# Mutational analysis of a minibinder against UPF0178 protein DWB64_12290

A methionine on a helical face of the target, UPF0178 protein DWB64_12290 from an unclassified Fusibacter, lies beneath both helices of a 64-residue minibinder. All structures here are predictions, and the binding outcomes are computed from their interfaces rather than measured.

Target sequence: MTENTNQNARTIWIDADGCPVVKESVRIAKKHHWNAVVVKNHAVQITSDYAAVITVDTTRDAADFYIANHMKQGDVVVTGDYGLAAMALAKSGKVITNNGRYITNETIDFVLETRHENKMNRMQGKRGTKIKKRTAGDNERFTEALIELVSKMV

Starting binder: QEEEREREERDFELFLRIMRRLLRFAIYAYYRGNREMFEIAIRAMRRIIRSYYRLIRERLEEAQ

The two are predicted to dock like this:
């Protein structure tokens, strides 16, 4: 790894591409004495005083492969991709989305079985539960959820 | 009937999307000689298949 990581500490892994909570994730990692690794391609411009910043090539899925390959048991991965989530869970990691929801094996089962209810609400309400743009409340929910997750893993 | 058909199609599409991603992980690990990662990917795929199969069985039982 790099000089920015503590080999005895757990790690929060962030794919920087399309992730709106990179700063929040790094801040929380620092406060709780976790490592943070931000994985990016060459087109993304990110620097950090605290996080290790790993550049991967721009090939499809390169960041996800890097994270899945290097994460360890007990690490946290910030992602909404169920494929990467399934890999992280199989390595006994934890997964949180950018809006503060946890992905577990039970969550994946729920999504496969019961997405029906969310669709019905949208259809019945015309403009009910639609695809939402990110709000300030989403960042706050993410922050609270990540703090809770890393605090329980002490 | 049509709502149920559309839901089933979306559930299958989600299942396929997850499976494609896991298959890419497995293929990547295989060609890199990473046996541990390959076995993890296969285990994850088996779990997703089991979850989807359970869903299909439940729907068939409800139709009777």
């Amino acid at each position: 790894m790099t000089e920015n990581t503590n080999q005895n500490a757990r790690t929060i892994w962030i794919d920087a591409d399309g992730c709106p909570v990179v700063k929040e994730s790094v801040r929380i990692a620092k406060k709780h004495h976790w490592n943070a690794v931000v994985v990016k391609n060459h087109a993304v411009q990110i620097t950090s005083d605290y996080a290790a910043v790993i550049t991967v090539d721009t090939t499809r899925d390169a960041a996800d492969f890097y994270i899945a390959n290097h994460m360890k048991q007990g690490d946290v991965v910030v992602t909404g991709d169920y494929g990467l989530a399934a890999m992280a869970l199989a390595k006994s990691g934890k997964v949180i989305t950018n809006n503060g929801r946890y992905i577990t094996n039970e969550t994946i089962d729920f999504v496969l079985e019961t997405r029906h209810e969310n669709k019905m609400n949208r259809m019945q309400g015309k403009r009910g539960t639609k695809i939402k743009k990110r709000t300030a409340g989403d960042n706050e929910r993410f922050t609270e959820a990540l703090i809770e997750l890393v605090s329980k893993m002490v | 009937q049509e709502e149920e058909r559309e839901r089933e199609e979306r559930d299958f599409e989600l299942f396929l999307r997850i499976m494609r991603r896991l298959l890419r992980f497995a293929i990547y690990a295989y060609y890199r000689g990473n046996r541990e990662m390959f076995e993890i990917a296969i285990r994850a795929m088996r779990r997703i298949i089991r979850s989807y199969y359970r869903l299909i069985r439940e729907r068939l039982e409800e139709a009777q």

That methionine, M87, is flanked by the target's F65 and A90, with the acidic D61, D64 and D81 nearby. Each candidate is compared with the parent, the best design up to that point. All mutations are in the binder.

## Y28R

Y28R, in helix 1, is predicted to be deleterious. The parent's tyrosine packs against target F65, whereas the candidate has no reliable pose. A flexible, charged arginine is probably a poor substitute for the aromatic ring.

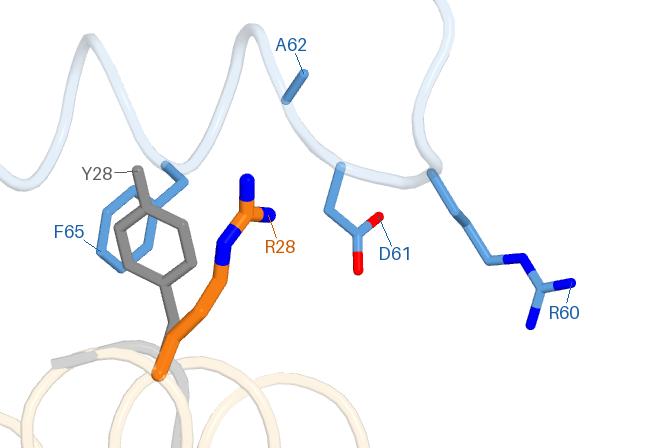
Y28R near target R60, D61 and F65, with the old side chain in gray, the new one in orange and target residues in blue. Each close-up shows one of several predicted models, with close polar atoms joined by dashes; the text follows the consensus of the predictions, so the two can differ.

## F25I

With F25I, predicted affinity falls. F25 in helix 1 rests against target D64, F65, A68, L84 and M87. The mutant cannot be placed with confidence, suggesting that the shorter, β-branched isoleucine fills this space poorly despite being hydrophobic.

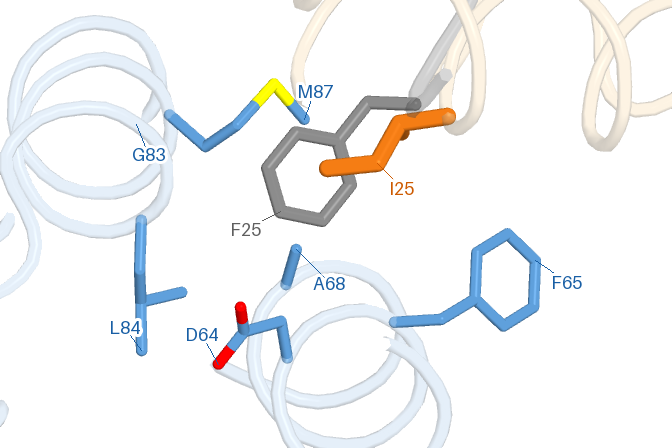
F25I among target D64, F65, A68, L84 and M87.

## Y28R + R47N

Combining Y28R with R47N reduces predicted binding. Besides Y28's contact with target F65, the pair removes a helix 2 arginine that hydrogen-bonds to target N105 and forms a salt bridge with D109. The pose is uncertain, and because Y28R is unfavorable alone, the effect of R47N is unresolved.

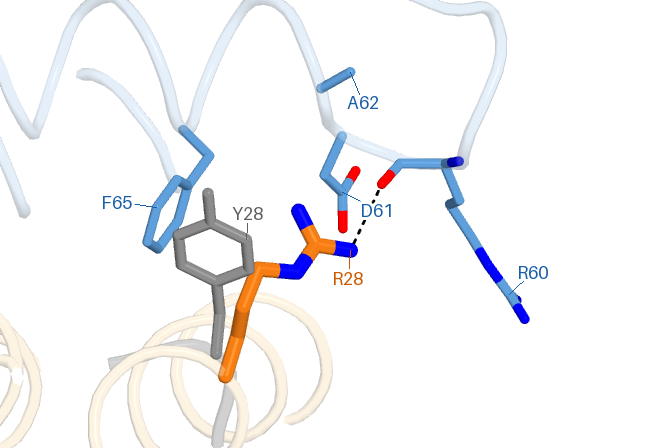
Y28R beside target R60, D61 and F65.

## F25Y + A44L

The pair F25Y + A44L is predicted to be deleterious. No dependable pose emerges. Tyrosine adds a hydroxyl to a largely nonpolar site, and leucine adds bulk where A44 in helix 2 meets target A86. Either could disturb the fit.

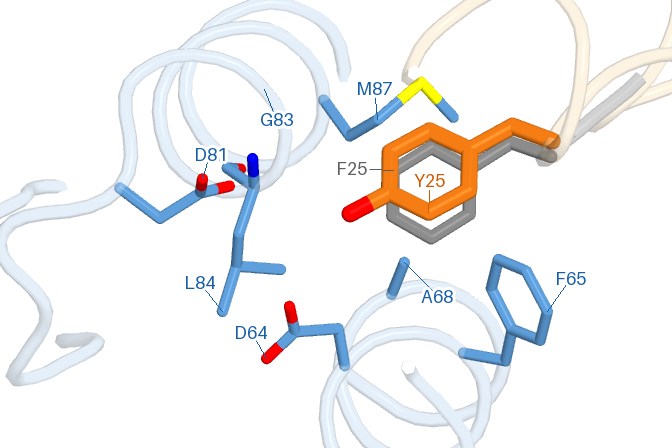
F25Y among target D64, F65, L84 and M87.

## I18L

I18L greatly improves predicted binding and becomes the parent. Both side chains pack against target Y82 from helix 1. Elsewhere, binder M37 leaves target A68, R54 loses its salt bridge with target D109, and E58 no longer lies near the like-charged target E113. These contacts do not readily explain so large a gain, although leucine's greater helix propensity may contribute.

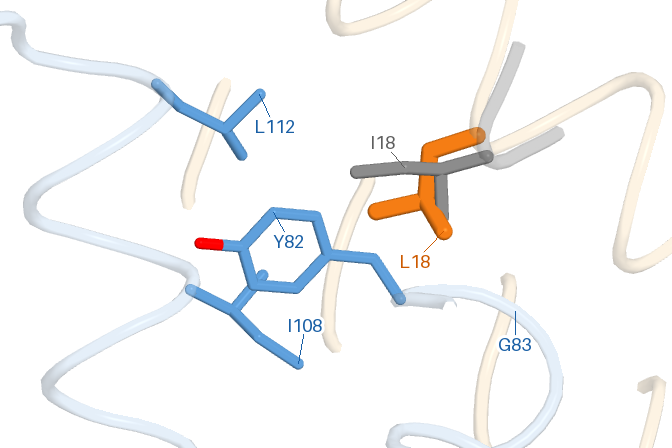
I18L near target Y82, G83, I108 and L112.

## M37A

Predicted affinity falls sharply with M37A. The helix 2 methionine spans target F65, N69 and M87 in the parent, and the mutant's placement is unreliable. Alanine is presumably too short to cover this surface.

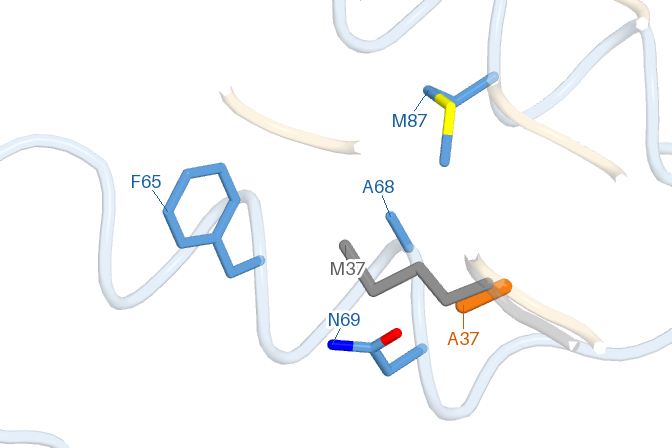
M37A facing target F65, A68, N69 and M87.

## Y28R

On the I18L parent, Y28R is predicted to be strongly deleterious. Replacing the ring that lies against target F65 again leaves the binding mode undefined, so leucine at position 18 does not compensate.

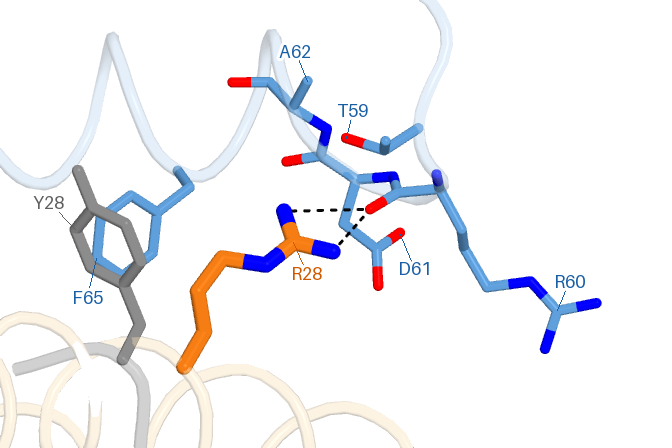
Y28R next to target R60, D61 and F65.

## R7Y + L18W

R7Y + L18W markedly reduces predicted binding. In helix 1, R7 contacts target T114 and hydrogen-bonds to H116; Y7 instead packs against N118 and R122, hydrogen-bonding to the latter. W18 keeps target Y82 and adds F110.

The binder also shifts, gaining some contacts but losing those of L22, M37 and R43 with target A86, F65 and A90, respectively. The larger rings may displace it, though neither mutation is isolated.

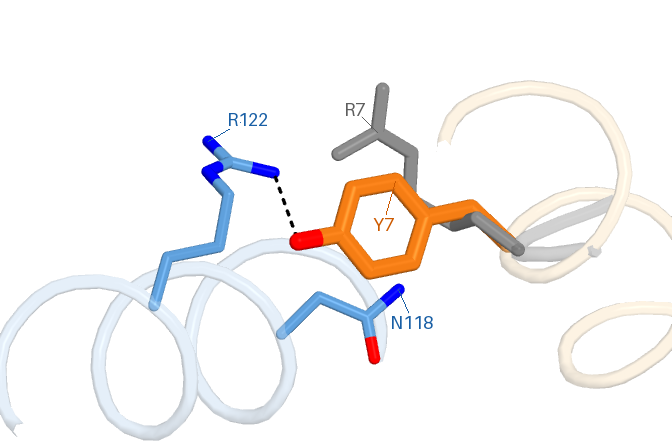
R7Y near target N118 and R122, with the old binder laid onto the new pose.

## I40T

I40T is predicted to be beneficial and is carried forward. In helix 2, threonine preserves isoleucine's packing against target M87 and K91 and also touches A90. A smaller, partly polar side chain may suit this edge of the hydrophobic patch, next to a lysine.

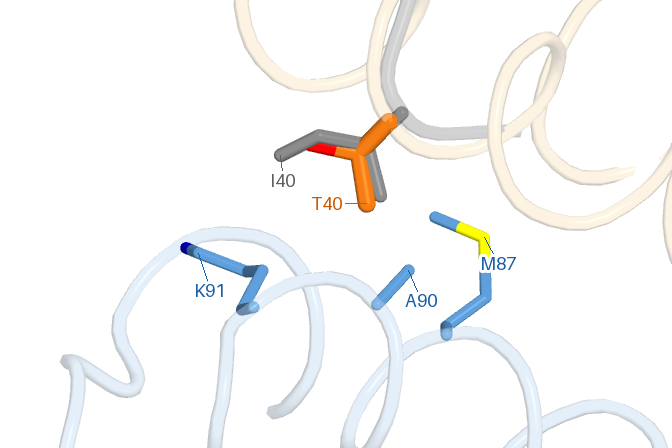
I40T against target M87, A90 and K91.

## R32M

Predicted binding is unchanged by R32M, and the parent is retained. Neither side chain makes a persistent target contact from this helix 1 position, consistent with the lack of effect.

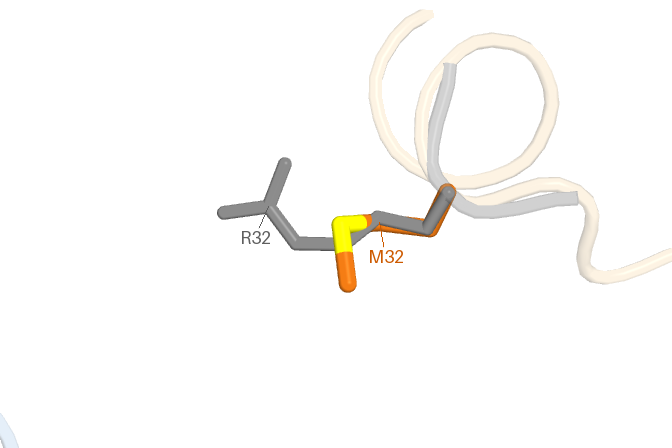
R32M, with no target residue close enough to be drawn.

## S51G

S51G is predicted to be neutral and is not adopted. Serine in helix 2 hydrogen-bonds to target D109, which glycine only grazes. Binder R47 also loses a hydrogen bond to target N105, while R21 gains packing against target G83. The serine's bond appears dispensable.

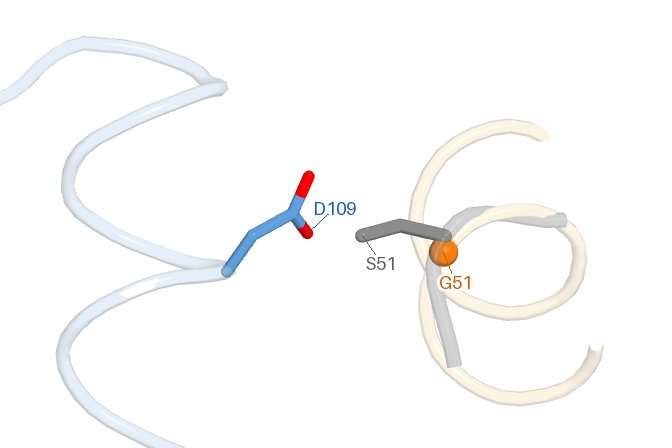
S51G beside target D109.

## R21E

The charge reversal R21E leaves predicted affinity about the same, so the parent stands. R21 in helix 1 forms salt bridges with target D61, D64 and D81. Glutamate loses these and brings like charge near D81, but packs against target G83 and hydrogen-bonds to its backbone. The new contacts may offset the loss, or the salt bridges may contribute little.

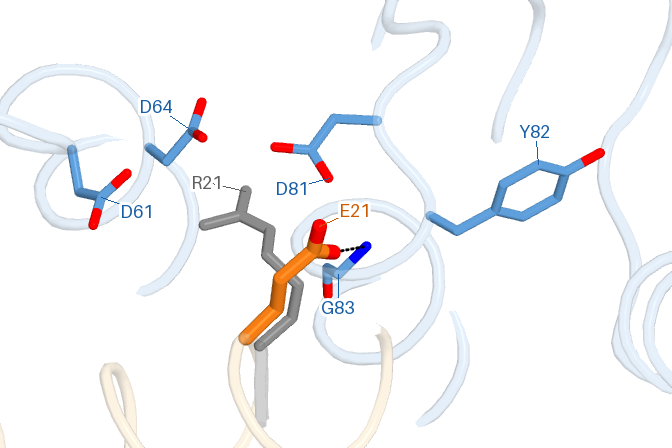
R21E near target D61, D64, D81 and G83.

## F25I

In the I18L + I40T parent, F25I causes a large fall in predicted affinity. Without the ring that covers target D64, F65, A68, L84 and M87, the model again settles on no clear pose. Shape, beyond hydrophobicity alone, seems to matter here.

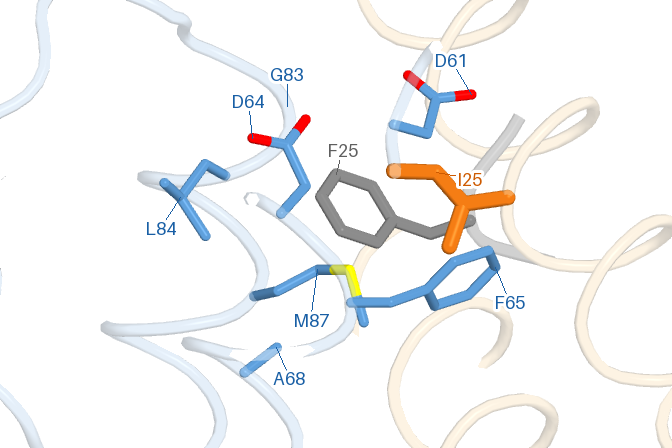
F25I surrounded by target D64, F65, A68, L84 and M87.

## L14F + R21K

With L14F + R21K, predicted affinity rises, and both mutations enter the parent. L14 in helix 1 only brushes target V111 and L112, whereas F14 packs against both and extends to Y82 and R115. K21 keeps the salt bridges with target D61, D64 and D81 and adds packing against D61 and G83.

Binder R24 and R47 also gain contacts, with target R60 and the N105 backbone, respectively. Fuller hydrophobic coverage is a plausible cause, but neither mutation is tested alone.

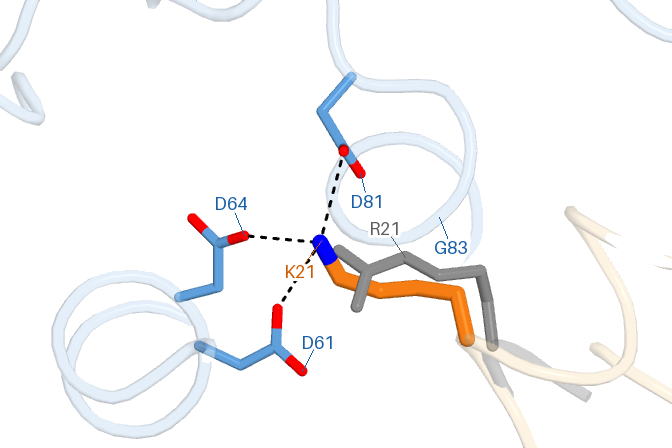
R21K among target D61, D64, D81 and G83.

## M37A + R43Q

M37A + R43Q is predicted to be deleterious. A37 retains target N69 but loses F65. Further along helix 2, Q43 makes only a glancing contact with target A90, giving up arginine's hydrogen bond to that backbone. Small packing changes appear along helix 1. The result agrees with that of M37A alone, leaving the contribution of R43Q unknown.

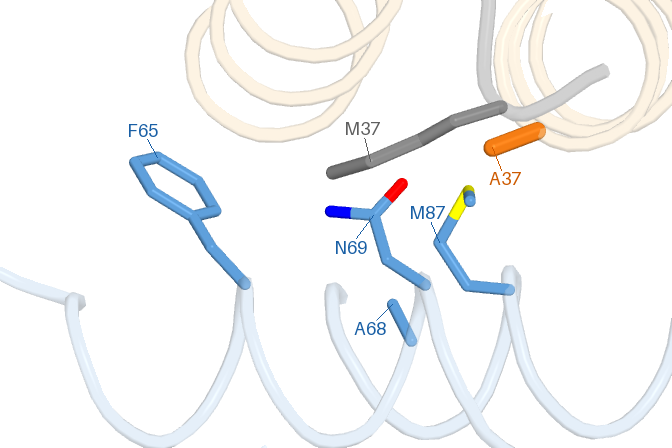
M37A opposite target F65, A68, N69 and M87.

## E6R

E6R has no appreciable effect on predicted binding and is not kept. Near the start of helix 1, neither side chain engages the target consistently. Binder R24 gains packing against target F65 without evident benefit.

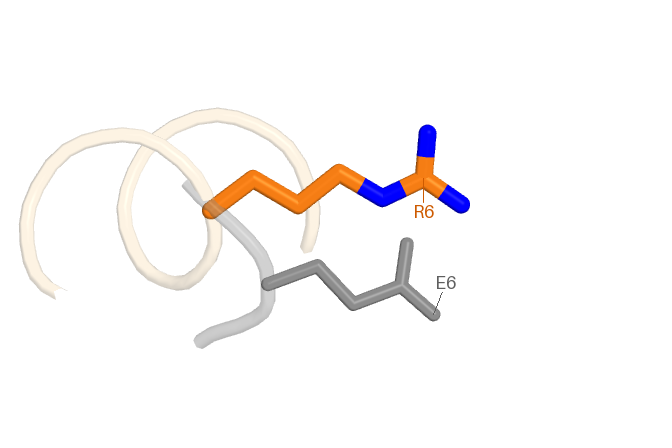
E6R, with no target residue near enough to be shown.

## Final design and site preferences

The best design carries L14F + I18L + R21K + I40T. Its interface is modelled with confidence, and its predicted binding is greatly improved over the start.

Final binder: QEEEREREERDFEFFLRLMRKLLRFAIYAYYRGNREMFETAIRAMRRIIRSYYRLIRERLEEAQ

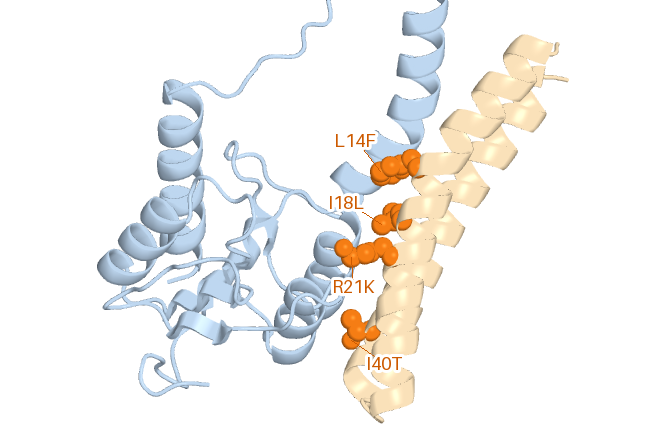
The final complex, with the target in pale blue, the binder in pale orange and side chains that differ from the start as orange spheres.

The predictions favor a hydrophobic core over target F65 and M87, with phenylalanine at binder position 25, tyrosine at 28 and a long nonpolar side chain such as methionine at 37. They also favor leucine over isoleucine at 18, against target Y82, and the smaller threonine at 40, beside target A90 and K91. Phenylalanine at 14, over target V111 and L112, is supported jointly with lysine at 21.

Polar contacts appear more negotiable. Position 21 faces target aspartates yet tolerates glutamate, position 51 can lose its hydrogen bond, and the non-contacting positions 6 and 32 accept the substitutions tried. Binder R43 and R47 reach target A90 and N105/D109, respectively, but their individual value is untested.

The predictions argue against isoleucine at 25, arginine at 28 and alanine at 37. Added bulk at 7 and 18, or at 25 and 44, is also disfavored, though that evidence comes only from paired mutations.